User: The target is molybdopterin synthase catalytic subunit 1: MTDAVRLVDLRETPLDVAEVLAALDDAESGGLTLFVGRVRDHDRGKGVSGLDYSAHPTALDKLREVAEKVAAEHDVQGVAAVHRVGSLAIGDIAVVVATTASHRGDAFAASRALIDTLKAEVPVWKHQRFADGSEEWVGTP

The starting minibinder is: SNFFEEISELGALLAFLARNDKGLYVADLYFMFKGEVFVVRSKEYNTRLEAYEDALREHDKVKQ

The two are predicted to dock like this:
């Protein structure tokens, strides 16, 4: 069994779905689940003008650990996860997660687990700016 | 608890990409609209990226 974790990174530049798909090209059996998280144009009834993501110095190591755990616990052939840091505008991609598996259900389950665990354990925070000029910190830890 | 509800809360797109019997890729793109789950399906393409981009264009036409 080759190493299933094919791409893990934090990027200060725009995320590239093509790069993520290419990282999983050789892990083809059944299909690929792709999750793309984008900056929304509103939150809690207020217009959003932008956001920043900041990351703890341990965030990359933790993201890799999370991806490896998911790969070990699920019946998948490939896992990729990239997260954007820095300033983002509405519609920018904040996170891309992809998994490949022989069965559709396994790919979805692995992607679900990766997204949930990423949110719970990877120390990345967002600072959201609103159209009215107010600001709010969102995220964990 | 519903995965699609969580995807909507995150402002996310969820796609499934698979190769058919002809060796061509098709993408299904899932999204919530007015409390219901919708799926748009791409045409057939030689690459995953082309299939995903086609499905995304169809999704963008549906959501105003």
């Amino acid at each position: 069994m080759t190493d299933a974790v094919r791409l893990v990174d934090l990027r200060e530049t725009p995320l590239d779905v093509a790069e993520v798909l290419a990282a999983l090209d050789d892990a083809e059996s059944g299909g690929l689940t792709l999750f793309v998280g984008r900056v929304r144009d509103h939150d809690r009834g207020k217009g959003v003008s932008g956001l920043d993501y900041s990351a703890h110095p341990t965030a990359l190591d933790k993201l890799r650990e999370v991806a490896e755990k998911v790969a070990a616990e699920h019946d998948v052939q490939g896992v990729a996860a990239v997260h954007r840091v820095g300033s983002l505008a509405i519609g920018d991609i904040a996170v891309v997660v992809a998994t490949t598996a022989s069965h559709r259900g396994d790919a979805f389950a692995a992607s679900r687990a990766l997204i949930d665990t990423l949110k719970a354990e990877v120390p990345v925070w967002k600072h959201q700016r609103f159209a009215d000029g107010s600001e709010e910190w969102v995220g964990t830890p | 608890s519903n995965f699609f509800e969580e995807i909507s809360e995150l402002g996310a797109l969820l796609a499934f990409l698979a190769r058919n019997d002809k060796g061509l890729y098709v993408a299904d793109l899932y999204f919530m609209f007015k409390g219901e789950v919708f799926v748009v399906r791409s045409k057939e393409y030689n690459t995953r990226l082309e299939a995903y981009e086609d499905a995304l264009r169809e999704h963008d036409k549906v959501k105003q």

Expert: Every structure and binding outcome here is computed rather than measured.

User: What happens to binding if we go with Ala15→Tyr?

Expert: It is predicted to stay roughly unchanged. In the binder's first strand, either residue pairs its backbone with target Leu34. Tyrosine also rests against that leucine, to no evident benefit, so the starting design remains the incumbent.

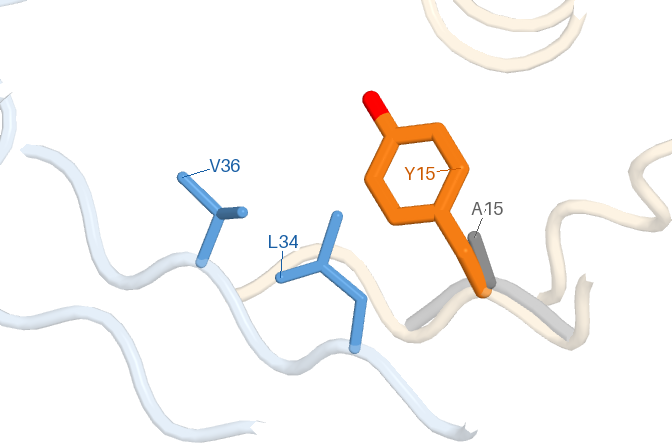
Ala15→Tyr beside target Leu34 and Val36, with the old side chain gray, the new one orange and target residues blue. The close-ups each come from a single predicted structure, whose polar contacts are dashed; the text follows the consensus of the predictions, so the two can differ.

User: Would Tyr30→Leu tighten or loosen the grip?

Expert: Neither, in the prediction. Binder Tyr30, in the second strand, hydrogen-bonds to target Arg104 and lies against target Phe108. Leucine keeps neither contact, and binder Asp28 loses its salt bridge to that arginine, suggesting these interactions are dispensable.

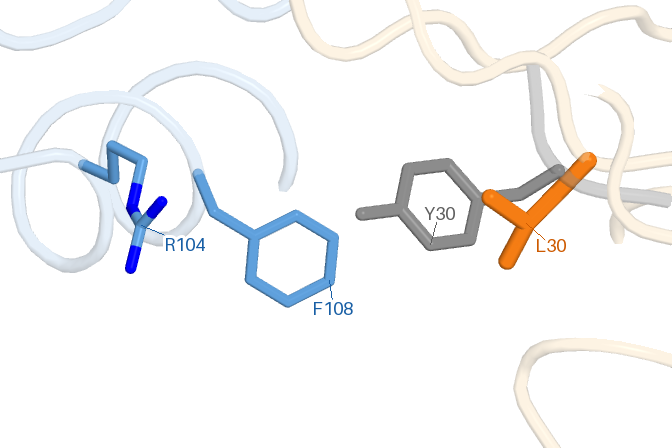
Tyr30→Leu with target Arg104 and Phe108.

User: Is Arg48→Lys a gain or a loss?

Expert: Seemingly a wash, as modelled. From the binder's helix, arginine reaches the target's Leu24 backbone, Glu28 and Leu32. Lysine hydrogen-bonds to the target's Leu21 and Leu24 backbones and moves the salt bridge from Glu28 to Asp25. One flexible positive side chain apparently substitutes for another.

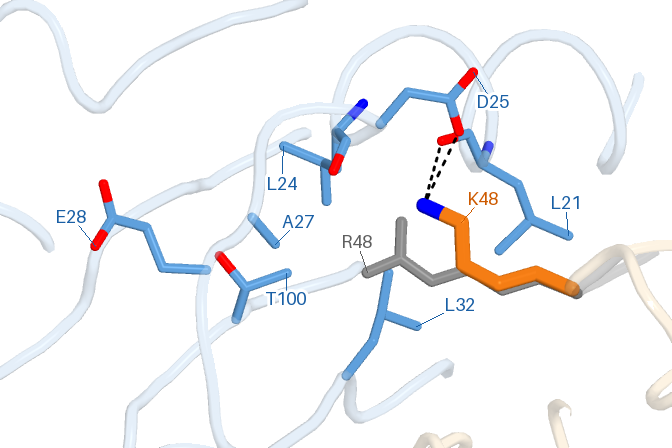
Arg48→Lys with target Leu21, Leu24, Asp25, Glu28 and Leu32.

User: Does binding survive Tyr25→Arg intact?

Expert: No, predicted binding weakens sharply. This second-strand tyrosine only grazes target Glu28, and arginine finds no lasting partner. Among other shifts, binder Leu17 leaves target Leu34 and binder Arg48 loses its salt bridge, but the contacts don't explain so large a drop.

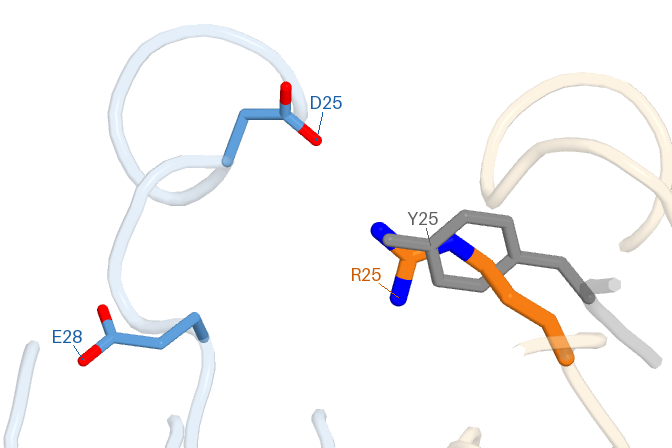
Tyr25→Arg with target Asp25 and Glu28.

User: Which direction does binding move with Tyr52→Met?

Expert: Steeply downward, in the prediction. On the binder's helix, tyrosine touches target Val17 and Leu34, while methionine reaches only Leu34. Binder Leu10 also slips off target Phe35. This design may depend on the broad ring to span the two hydrophobic residues.

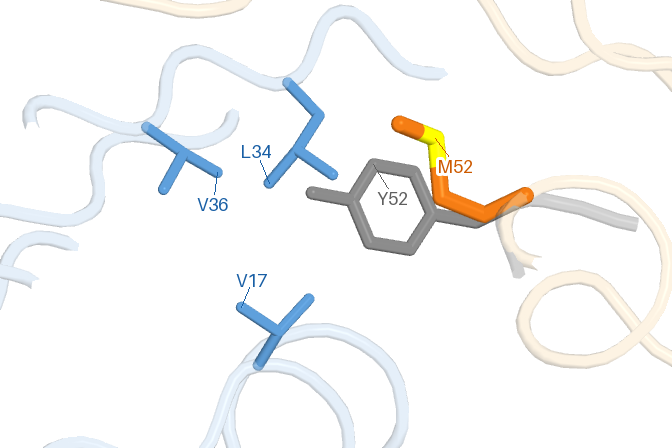
Tyr52→Met with target Val17, Leu34 and Val36.

User: Weaker or stronger: the binder with Leu13→Ser?

Expert: Neither, as computed. Serine gives up leucine's contact with target Arg38 but preserves the first strand's backbone hydrogen bond to target Val36, which probably matters more.

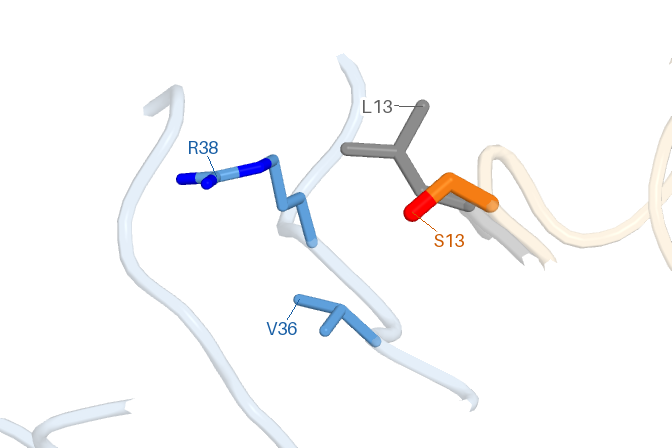
Leu13→Ser with target Val36 and Arg38.

User: What happens if we go with Leu14→Arg?

Expert: Predicted binding hardly changes. This first-strand position keeps its contact with the target's Phe108, and arginine adds contact with Phe35 and a hydrogen bond to Ser111. Losses elsewhere, including the salt bridge from binder Asp28 to target Arg104, may offset the additions.

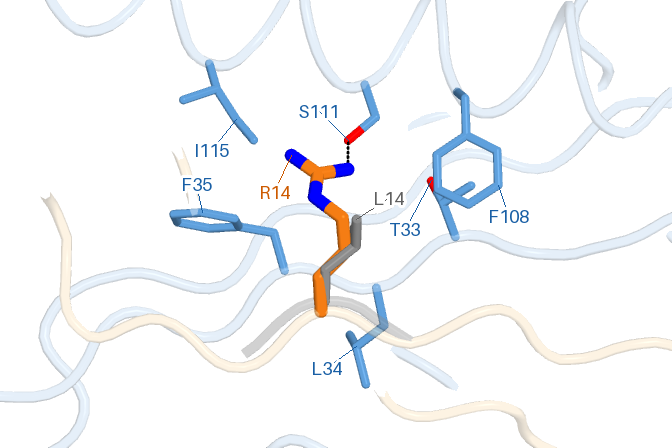
Leu14→Arg with target Phe35, Phe108 and Ser111.

User: Would Ile7→Tyr tighten or loosen the grip?

Expert: Tighten it, according to the prediction. In the loop before the binder's first strand, isoleucine touches only target Phe35. Tyrosine also reaches Ile115 and Lys119 on a target helix, and the backbone of binder Glu6 gains a hydrogen bond to that lysine. Some contacts go, including binder Glu9's bond to target Arg40, but the larger ring plausibly compensates by bridging the target's strand and helix. This mutant becomes the incumbent.

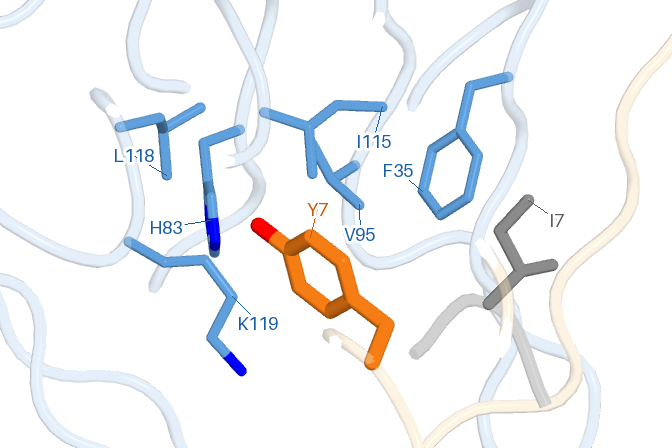
Ile7→Tyr, with the old binder laid onto the new pose, beside target Phe35, Ile115 and Lys119.

User: On that incumbent, is Leu17→Ile a gain or a loss?

Expert: Neither is predicted. Isoleucine loses leucine's side-chain contacts with target Leu32 and Leu34, yet keeps the backbone hydrogen bond to Leu32. That pairing seems sufficient for this part of the binder's first strand.

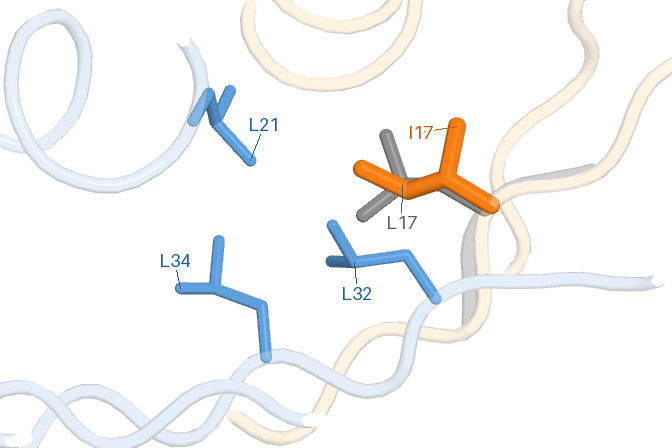
Leu17→Ile with target Leu21, Leu32 and Leu34.

User: Does binding survive Leu17→Lys intact?

Expert: No, it is predicted to be far weaker. Lysine loses both the hydrophobic contacts and the backbone bond, merely brushing target Gly30, Gly31 and Leu32. Since isoleucine is tolerated, the likely problem is that a charge beside this nonpolar patch disrupts strand pairing.

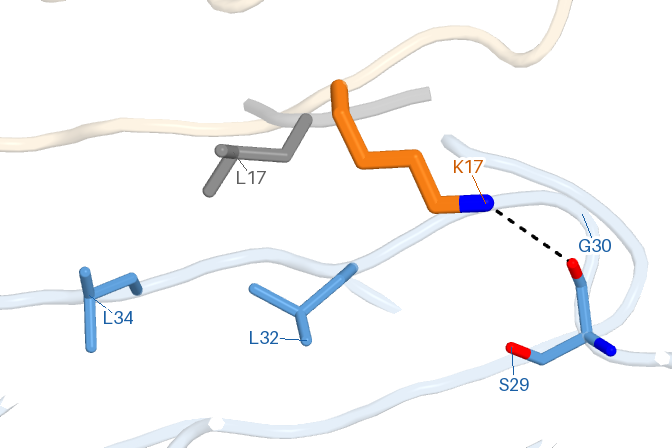
Leu17→Lys with target Ser29, Gly30, Leu32 and Leu34.

User: Which direction does binding move with Ala18→Gln?

Expert: It stays flat, as modelled. This first-strand alanine skims target Gly30 and Gly31, and glutamine skims target Gly30 and Arg104. The position appears too peripheral for the longer side chain to help.

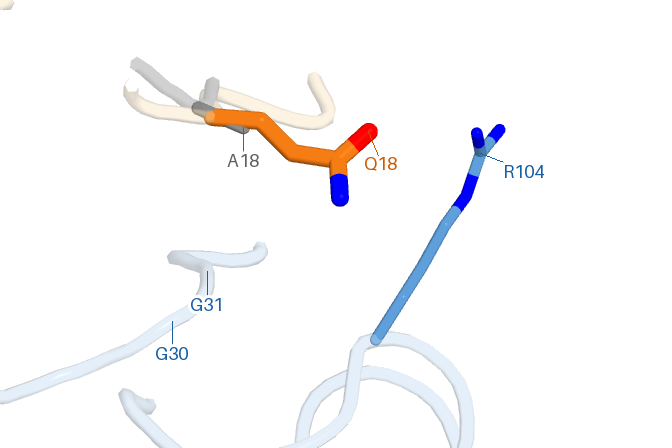
Ala18→Gln with target Gly30, Gly31 and Arg104.

User: Weaker or stronger: the binder with Phe3→Tyr?

Expert: Neither, by prediction. This loop phenylalanine nestles among the target's Phe35, Phe108, Ser111, Arg112 and Ile115. Tyrosine trades some of that packing for hydrogen bonds to Ser111 and the backbones of Phe108 and Arg112. Binder Glu6 also loses its salt bridge to target Arg112, so the exchanges may cancel.

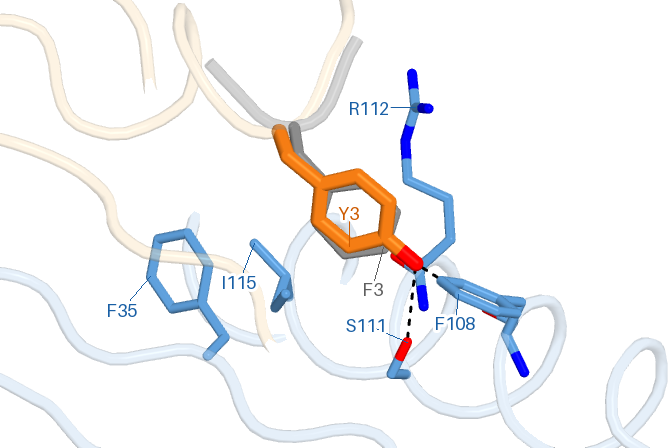
Phe3→Tyr with target Phe35, Phe108, Ser111, Arg112 and Ile115.

User: What happens if we go with Leu10→Trp?

Expert: Predicted binding improves. From the binder's loop, leucine meets target Gly37, Arg38 and Ala94, whereas tryptophan meets target Phe35, Gly37, Val95, Ile115 and Lys119. Binder Tyr7 gains contact with target Asp116, although binder Phe3 loses much of its hold on that helix. The wide ring probably fills the space between the target's sheet and helix better. This mutant, carrying Ile7→Tyr + Leu10→Trp, becomes the incumbent.

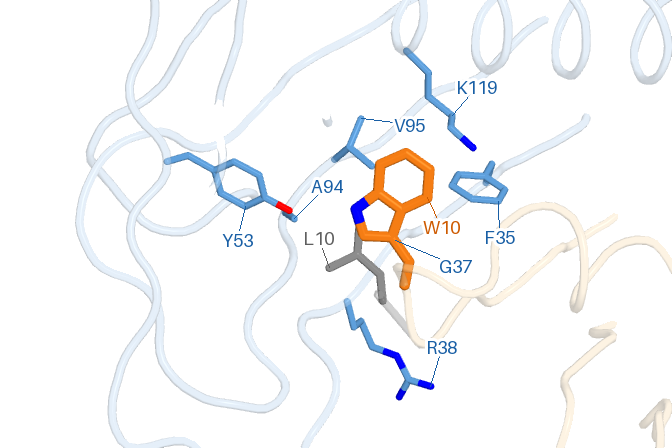
Leu10→Trp with target Phe35, Gly37, Arg38, Ala94, Val95 and Lys119.

User: Is Leu13→Thr a gain or a loss from there?

Expert: A wash, as computed. Threonine sheds leucine's side-chain contacts with target Val36 and Arg38 but retains the backbone bond to Val36. As with serine, a small polar residue seems adequate.

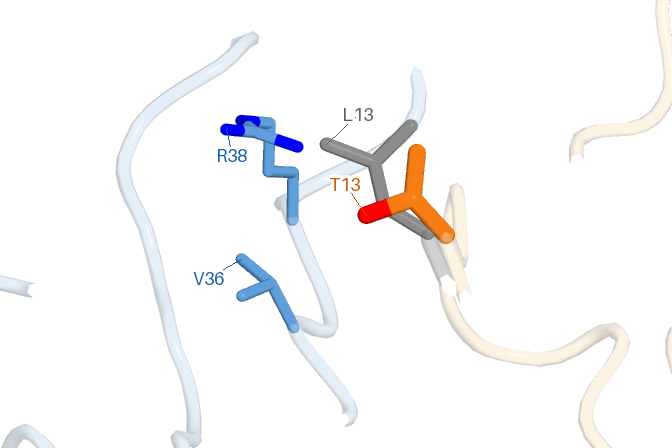
Leu13→Thr with target Val36 and Arg38.

User: Does binding survive Gly11→Glu intact?

Expert: Yes, it is predicted to hold level. Both residues pair the first strand's backbone with target Arg38. Glutamate also leans on that arginine and forms a salt bridge, while binder Leu13 loses contact with it. The cost of drawing charges away from water may cancel their attraction.

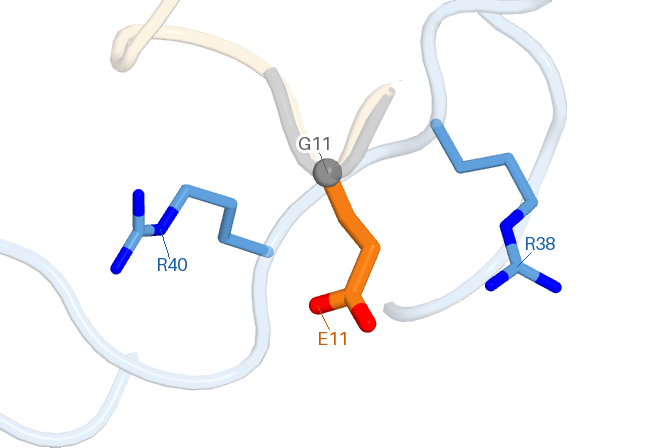
Gly11→Glu with target Arg38 and Arg40.

User: Which direction does binding move with Leu13→Tyr?

Expert: Downward, in the prediction. Tyrosine keeps leucine's backbone bond and its contacts with target Val36 and Arg38, so those don't explain the loss. Its bulk may shift neighbouring residues: amid gains elsewhere, binder Tyr7 loses packing against target Asp116, and binder Gly11 loses a hydrogen bond to target Arg38.

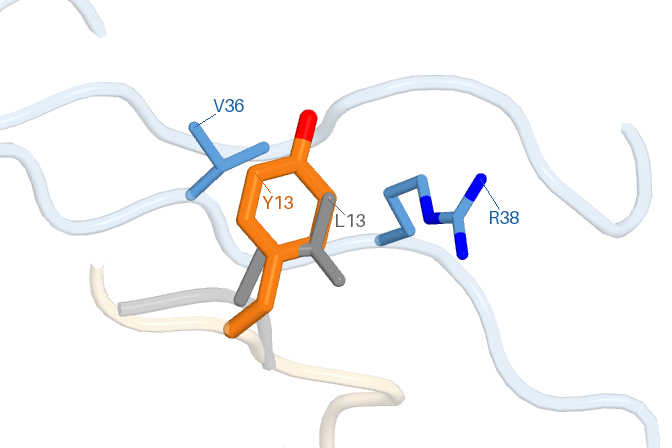
Leu13→Tyr with target Val36 and Arg38.

User: Weaker or stronger: the current incumbent with Tyr52→Met?

Expert: Neither, as modelled. Methionine again keeps target Leu34 and loses target Val17, but without the earlier steep penalty. Perhaps binder Tyr7 and Trp10 now anchor the complex well enough for the helix contact to matter less.

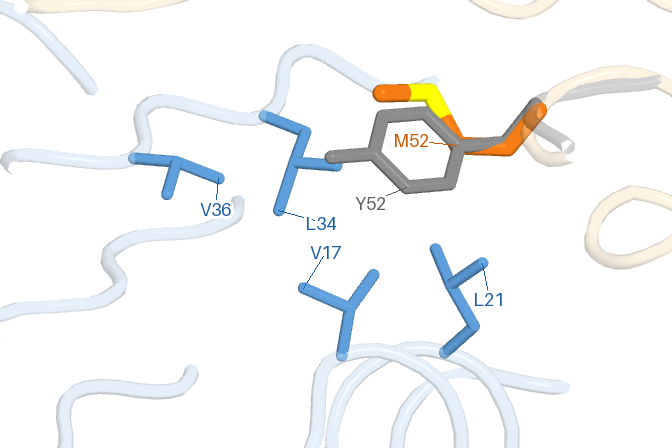
Tyr52→Met with target Val17, Leu21, Leu34 and Val36.

User: Which design comes out best overall?

Expert: The mutant with Ile7→Tyr + Leu10→Trp, which has a confidently modelled interface and is predicted to bind far better than the start.

Its sequence is: SNFFEEYSEWGALLAFLARNDKGLYVADLYFMFKGEVFVVRSKEYNTRLEAYEDALREHDKVKQ

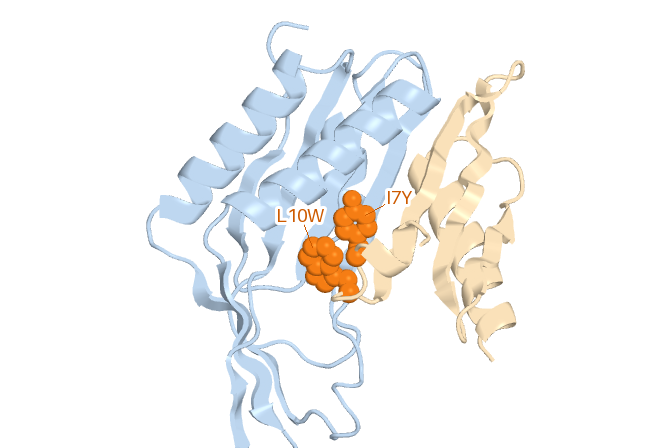
The whole complex, with the target pale blue, the binder pale orange, and binder Tyr7 and Trp10 as orange spheres.

User: What does this target want from a binder?

Expert: The predictions favor large aromatics in the binder's loop, tyrosine at 7 and tryptophan at 10, reaching from target Phe35 across to Ile115 and Lys119. They also favor a continuous strand pairing, with binder positions 11, 13, 15 and 17 bonded to the backbones of target Arg38, Val36, Leu34 and Leu32. Binder position 17 suits leucine or isoleucine, while 13 accepts leucine, serine or threonine.

Around that core, binder Phe3, Leu14 and Phe16 cover target Phe108. On the binder's helix, arginine or lysine serves at 48, and tyrosine is the safer choice at 52, since methionine is tolerated only with the improved loop.

The predictions argue against lysine at binder position 17, arginine at 25 and tyrosine at 13. Extra hydrogen bonds or salt bridges from positions 3, 11 and 14 bring no computed gain.